The target was an XRE family transcriptional regulator from Vibrionaceae.

Target sequence: MNQSILDAVMNAEGIVEPSKMAAFFHTNLKEIASLSGLPYSTLSRTERYSTIKAQQQLRNCTEVINRILPWTGNEFHAYAWYRSEGLPEFGGLTAEQLVKHDRMDALRAYLNHTSEGGYA

Starting antibody Fv, numbered sequentially along each chain: VH: EVQLVQSGAEVKKPGSSVKVSCKASGGSIGLVVLSWVRQAPGQGLEWMGGIISGFDVINYAQKFQGRVTITADESTSTAYMELSSLRSEDTAVYYCAREYPSIREPDFSWGQGTLVTVSS VL: NFMLTQPHSVSESPGKTVTISCTRSSGSIGDGHVYWYQQRPGSAPTTVIYRNTNRPSGVPDRFSGSIDSSSNSASLTISGLKTEDEADYYCQSYEPGSLDMVFGGGTKLTVL

Folding the sequences together gives this model.
């Protein structure tokens, strides 16, 4: 897919909208709160999810899912991977757990190494 | 290796409902992409719907929307597909299929199939 | 919305090589990746190729998958054919934005 997941979930001002994320993944706002580590009360209020901190977290989860998409070929497989696969390099932690515990730099390094495996 | 064992064959009257079960051993049922696919006699494979139940992702084929309900119970590692308002053209073998979305070594399983015969 | 078209049947002798095509009607064949399933008579399908070219553990290396962008098609190639390879073969890709599995119509492989 030529268009990133971010394009589908952002508004015209470049703000990631949690409701668009939920719609994109055919799920609900409670699950977006869970996968991002942000409170539901943050995601249900525009002024709260528009803060720099909330937006960084929403963009981090979206970035990881988008980064793995070429390997999985399907957004829902990428979503499931993000939340489900324990990574041996991280003692069995999932990508979701790494994002929620502020280990995004380590996860990016892992993804960069993985992507060297044969993309054209 | 994850094995999927489905409930036994059923004979149903038109207008009734059927609920087919799919029990997993050796792995998660809720943290994977779980799909239901049917095959009418002498015909090809037809997707009915899929879920990632642990993350509230649900998607049904338009043809079955309103008649099909797919659920899972992680405590028993069992998924269910319920099809209502049965007609003779619903006579088919119903399969569950599971994909663990690993980028390095995904895991694939198909259930043995459940024959549902709808006859007057 | 797209369709995947396969030949209705193919046949070949033991020890030879067969190729089963899967042509996508719209959009690019590489979008959403292509999976291949084997279904022996009376049995459930099994996955023999995932994500265009990869084999799950336990699938013999004589099964291979490929993509041809110029014909907008995928192929399953089976070399060193065995009588046990006699089965129906389905290609599948995902509809964008859904878990919808789009299947080809299936190809009956006869090993004579």

All structures and binding effects described here came from computation rather than measurement.

## Heavy-chain Ile52→Val

Heavy-chain Ile52→Val, in CDR-H2, ranked lower than the starting design, which remained the running best. Isoleucine had packed against target Phe76, whereas valine, one carbon smaller, made no steady contact and was probably too short to reach. Elsewhere, heavy-chain Leu31 lost its backbone hydrogen bond to target Ser84, and heavy-chain Tyr100 its packing against target Glu85. New CDR-H3 contacts with target Tyr119 and Pro88 did not compensate.

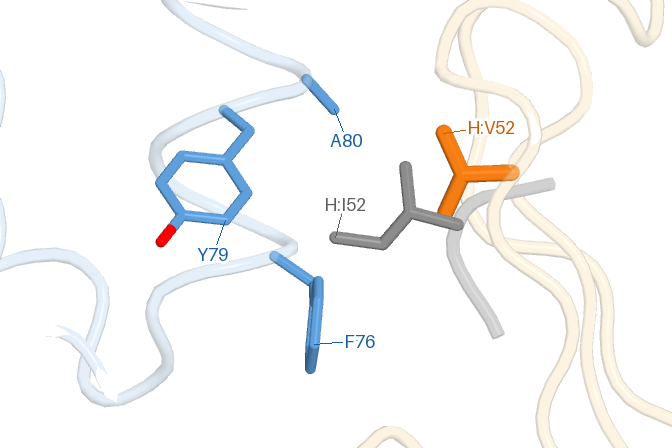
Heavy-chain Ile52→Val, with the old side chain in gray, the new one in orange and target Phe76, Tyr79 and Ala80 in blue. These views use one predicted model apiece and draw its polar contacts as dashes; the description keeps to bonds found in a majority of the models.

## Heavy-chain Pro101→Lys

Heavy-chain Pro101→Lys brought a large predicted loss. This CDR-H3 proline had rested against His77, Ala80 and Trp81 on a target helix, but the mutant could not be placed reliably. A long, charged side chain was probably a poor substitute for a compact ring on this largely nonpolar patch.

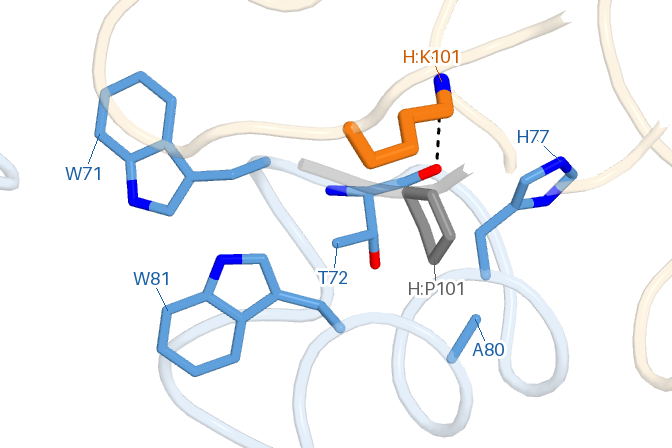
Heavy-chain Pro101→Lys, shown with target His77, Ala80 and Trp81.

## Heavy-chain Val33→Thr

Predicted binding was much weaker with heavy-chain Val33→Thr, in CDR-H1. Valine had packed against target His77, and the mutant yielded no dependable model of the complex. Threonine has nearly the same shape but carries a hydroxyl in place of a methyl, which suggested that the site disfavored a polar group.

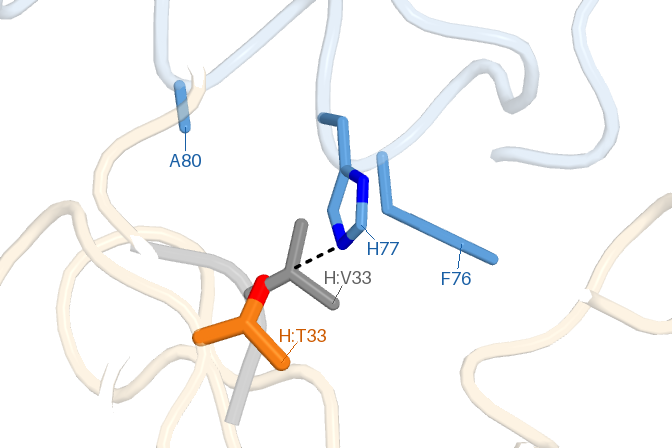
Heavy-chain Val33→Thr beside target Phe76, His77 and Ala80.

## Light-chain Tyr94→Asp

Light-chain Tyr94→Asp was predicted to be severely damaging. The CDR-L3 tyrosine had lain against target Asn74 and His77 and formed a hydrogen bond with the histidine. How the mutant would sit was uncertain, but aspartate presumably lacked both the reach and the broad ring surface needed for those contacts.

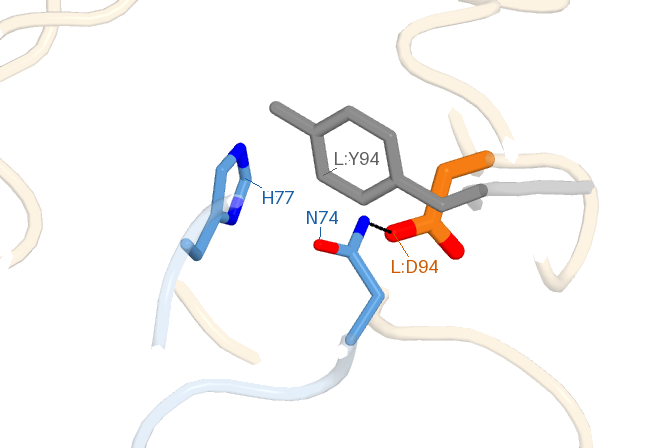
Light-chain Tyr94→Asp with target Asn74 and His77.

## Heavy-chain Val57→Phe

In CDR-H2, heavy-chain Val57→Phe was expected to reduce affinity. Valine had fitted against the rings of target Phe76 and Tyr79. Phenylalanine often packs well with other aromatic residues, but only where there is room. Crowding was a plausible cause, although the mutant's structure was too uncertain to show it.

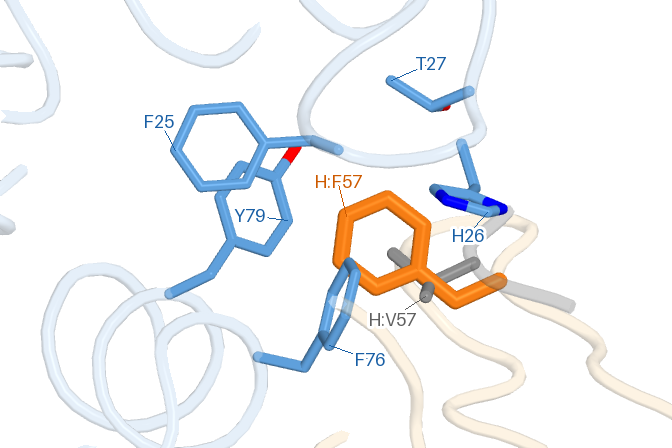
Heavy-chain Val57→Phe near target Phe25, Phe76 and Tyr79.

## Heavy-chain Val57→Leu

Heavy-chain Val57→Leu also ranked below the running best. Leucine kept the hydrophobic character and added just one carbon, yet no clear arrangement emerged to replace valine's packing against target Phe76 and Tyr79. The site seemed to prefer valine's small size, or its branching close to the backbone.

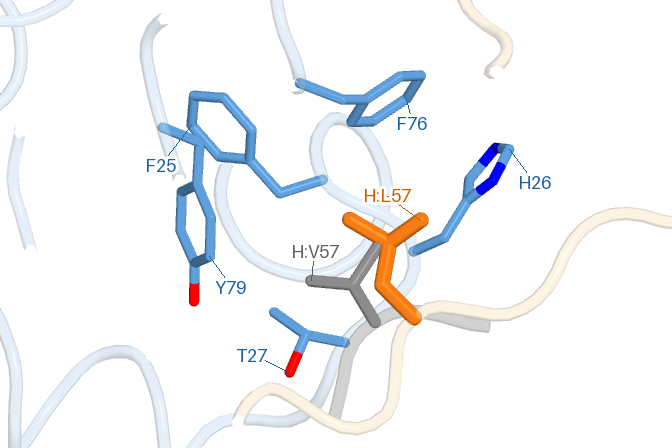
Heavy-chain Val57→Leu, shown with target Phe25, Phe76 and Tyr79.

## Light-chain Asp31→Ser

Light-chain Asp31→Ser, in CDR-L1, gave a predicted loss. Aspartate had made no persistent contact with the target, and serine only grazed target Gly73. These contacts did not explain the result.

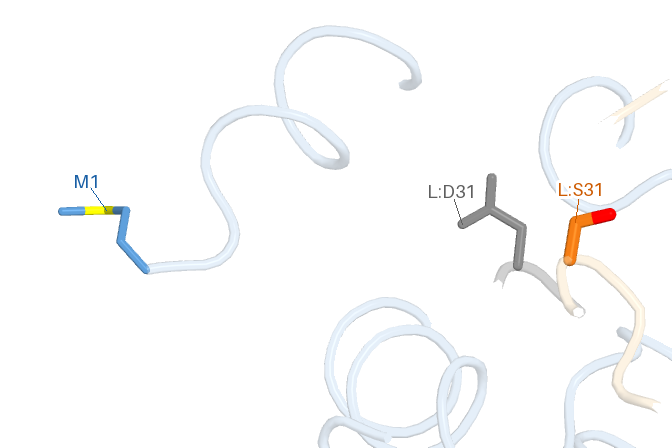
Light-chain Asp31→Ser, drawn with target Met1.

## Heavy-chain Val57→Glu

The heavy-chain Val57→Glu mutant ranked far lower than the running best. It could not be positioned with any certainty, but the change put a carboxylate where valine had met target Phe76 and Tyr79. Stripping water from an unpaired charge is costly, which may be why glutamate fared worse than either hydrophobic replacement.

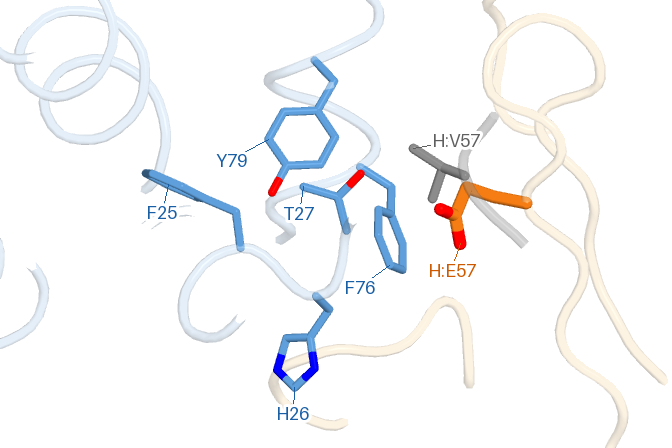
Heavy-chain Val57→Glu beside target His26, Phe76 and Tyr79.

## Light-chain Tyr94→Arg

A large predicted loss followed light-chain Tyr94→Arg. Arginine is long and can donate hydrogen bonds, but no reliable model showed it taking over tyrosine's contacts with target Asn74 and His77. With both charges faring badly here, the likely requirement was a neutral aromatic ring.

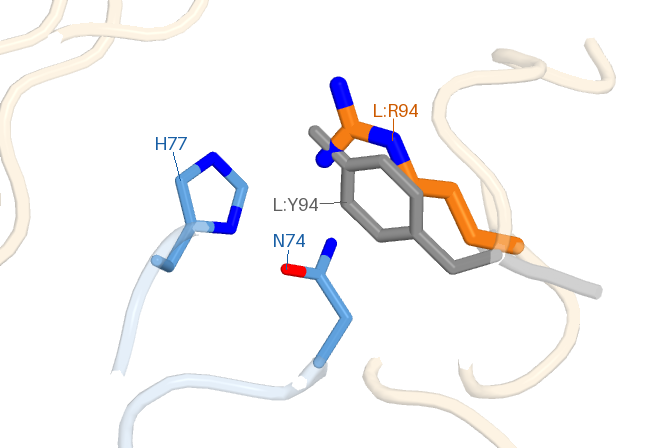
Light-chain Tyr94→Arg next to target Asn74 and His77.

## Heavy-chain Val33→Met

Heavy-chain Val33→Met was expected to reduce affinity sharply, leaving the starting design as the running best. The mutant's placement was unresolved, but methionine may have been too long for the space valine occupied against target His77. Together with the threonine result, this suggested that both size and polarity mattered here.

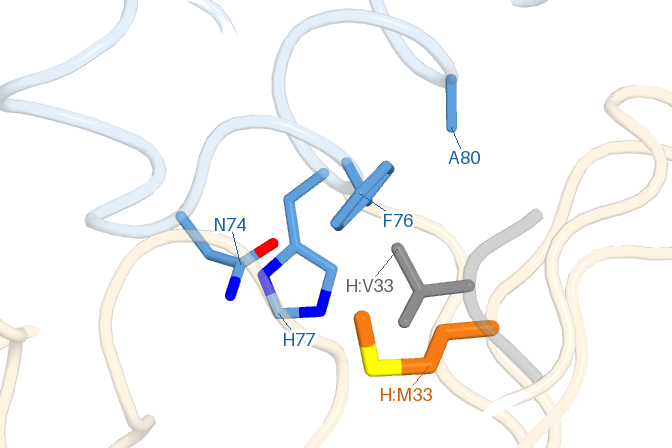
Heavy-chain Val33→Met with target Asn74, Phe76, His77 and Ala80.

## Light-chain Gly32→Arg

Light-chain Gly32→Arg gave a predicted gain, and this mutant became the running best. The CDR-L1 glycine had only brushed target Gly73, whereas arginine reached target Glu75 and formed a salt bridge. Pairing with that acidic side chain was the likely benefit. New packing also appeared farther away, between heavy-chain Phe55 and target Ser84 and between heavy-chain Asn59 and target His26.

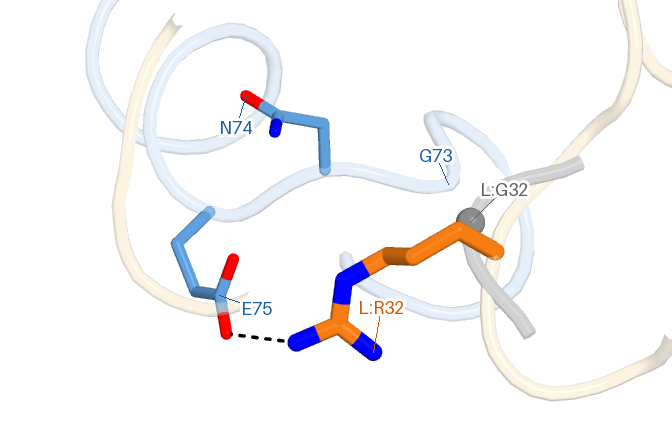
Light-chain Gly32→Arg beside target Gly73, Asn74 and Glu75.

## Heavy-chain Tyr100→Thr

Predicted binding was stronger with heavy-chain Tyr100→Thr, which was carried forward alongside light-chain Arg32. In the previous running best, this CDR-H3 tyrosine had packed against target Glu85 and hydrogen-bonded to it. Threonine had no lasting target contact, but other residues adjusted. Heavy-chain Pro101 gained packing against target Trp81 while losing it against His77, light-chain His33 gained a hydrogen bond to the backbone of target Thr72, and light-chain Tyr35 met target Gly73. Removing the bulky ring may have let the surrounding interface settle more favorably.

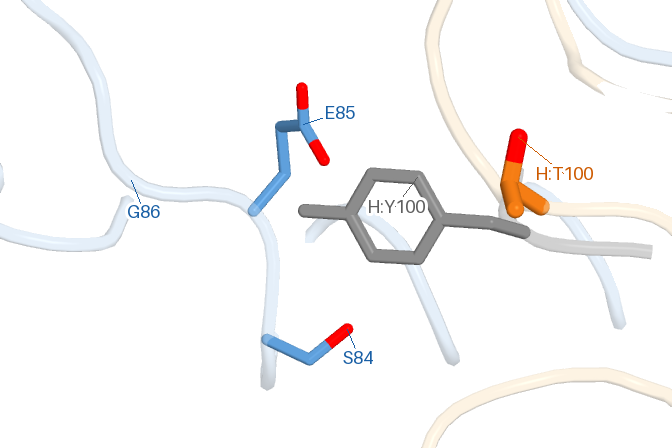
Heavy-chain Tyr100→Thr, shown with target Ser84, Glu85 and Gly86.

## Light-chain Arg51→Val

Light-chain Arg51→Val was predicted to be damaging and was not kept. The CDR-L2 arginine had lain against Trp71 in a target loop and hydrogen-bonded to its backbone. Valine held neither contact, as might be expected of a short side chain with no hydrogen-bond donor, and this probably accounted for the loss.

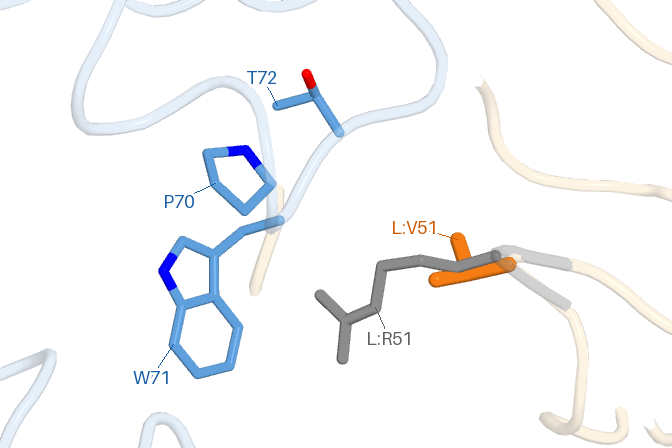
Light-chain Arg51→Val near target Pro70, Trp71 and Thr72.

## Heavy-chain Pro101→Met

Heavy-chain Pro101→Met ranked lower than the running best. Proline had packed against target Ala80 and Trp81, while methionine lay against target Thr72 and His77 instead. Light-chain Tyr35 and Tyr94 lost contact with target Gly73, as did heavy-chain Phe55 with target Ser84. Since uncharged methionine also fell short, lysine's charge was probably only part of the earlier problem, and proline's compact, rigid shape seemed to matter too.

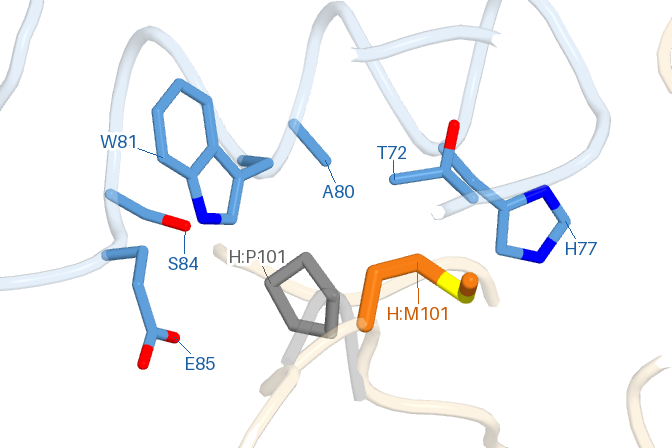
Heavy-chain Pro101→Met with target Thr72, His77, Ala80 and Trp81.

## Heavy-chain Ile52→Leu

With heavy-chain Ile52→Leu, predicted binding was weaker, so isoleucine stayed. Leucine exchanged the contact with target Phe76 for packing against target Tyr79 and Ala80, and heavy-chain Asn59 lost touch with target His26. Valine had also given up the phenylalanine contact, suggesting that reaching this particular ring mattered more than hydrophobicity alone.

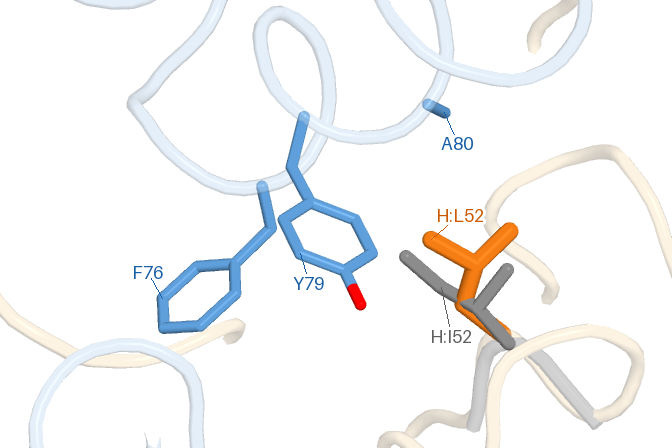
Heavy-chain Ile52→Leu beside target Phe76, Tyr79 and Ala80.

## Heavy-chain Leu31→Thr

Heavy-chain Leu31→Thr, in CDR-H1, was expected to enhance affinity and joined the running best. Leucine had packed against target Ser84 and made a backbone hydrogen bond to it, while threonine kept only the packing. The contacts therefore did not explain the gain, though a smaller, polar side chain may have suited the surroundings of a serine.

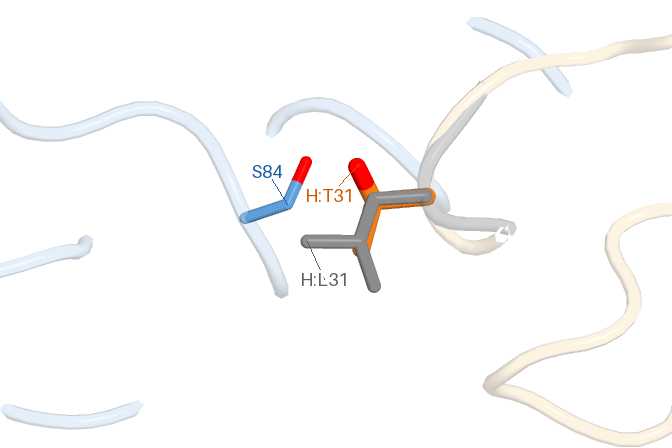
Heavy-chain Leu31→Thr next to target Ser84.

## Heavy-chain Glu99→Tyr

Heavy-chain Glu99→Tyr produced a predicted loss and was left behind. The CDR-H3 glutamate had both touched target His77 and hydrogen-bonded to it, whereas tyrosine only packed against it. Heavy-chain Pro101 shifted from target Ala80 and Trp81 to His77, and heavy-chain Ile103 lost contact with target Ile68. The missing hydrogen bond and disturbed loop packing probably outweighed a new contact between light-chain His33 and target Gly73.

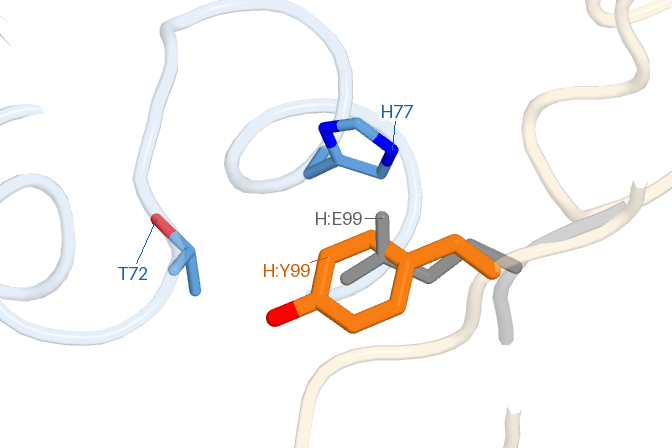
Heavy-chain Glu99→Tyr, shown with target Thr72 and His77.

## The final design

The best design overall combined light-chain Gly32→Arg + heavy-chain Tyr100→Thr + heavy-chain Leu31→Thr. It ranked far higher than the starting design, and its interface was predicted with confidence.

Final sequence: VH: EVQLVQSGAEVKKPGSSVKVSCKASGGSIGTVVLSWVRQAPGQGLEWMGGIISGFDVINYAQKFQGRVTITADESTSTAYMELSSLRSEDTAVYYCARETPSIREPDFSWGQGTLVTVSS VL: NFMLTQPHSVSESPGKTVTISCTRSSGSIGDRHVYWYQQRPGSAPTTVIYRNTNRPSGVPDRFSGSIDSSSNSASLTISGLKTEDEADYYCQSYEPGSLDMVFGGGTKLTVL

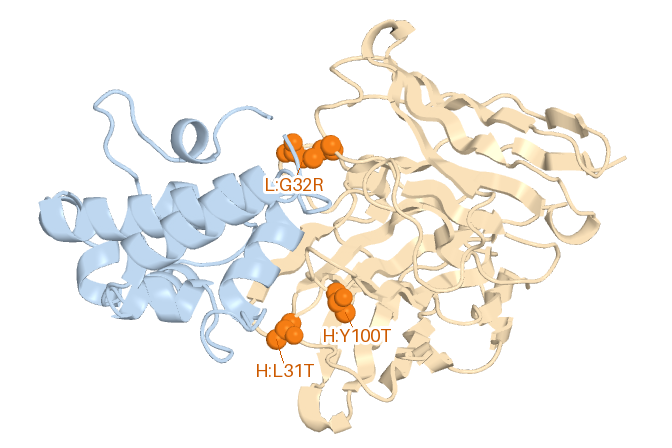
The whole final complex, with the target in pale blue, the antibody in pale orange and the side chains that differ from the start as orange spheres.

## What the predictions favored

The predictions favored closely fitted, nonpolar side chains along the target helix bearing Phe76, His77, Tyr79, Ala80 and Trp81. In the heavy chain, this meant a small Val33 against target His77, an Ile52 shaped to reach target Phe76, a compact Val57 against target Phe76 and Tyr79, and a rigid Pro101 against target Ala80 and Trp81. Target His77 was also best served by a hydrogen bond from heavy-chain Glu99 and the aromatic ring of light-chain Tyr94. Heavy-chain Phe55 and Ile103 and light-chain Leu99 supplied further hydrophobic packing, although no alternatives were tried there.

Around this core, long, basic side chains were favored where they had a partner: light-chain Arg32 paired with target Glu75, and light-chain Arg51 with the backbone of target Trp71. Near target Ser84 and Glu85, small, polar threonines at heavy-chain positions 31 and 100 were preferred to the larger originals, despite making less direct contact. Light-chain Asp31 was preferred to serine for no evident structural reason.

The changes most strongly disfavored were charged replacements for heavy-chain Val57, heavy-chain Pro101 or light-chain Tyr94, and a polar or longer replacement for heavy-chain Val33. Even conservative hydrophobic swaps at heavy-chain positions 52 and 57 weakened predicted binding, so the predictions favored preserving the shape of this core as well as its chemistry.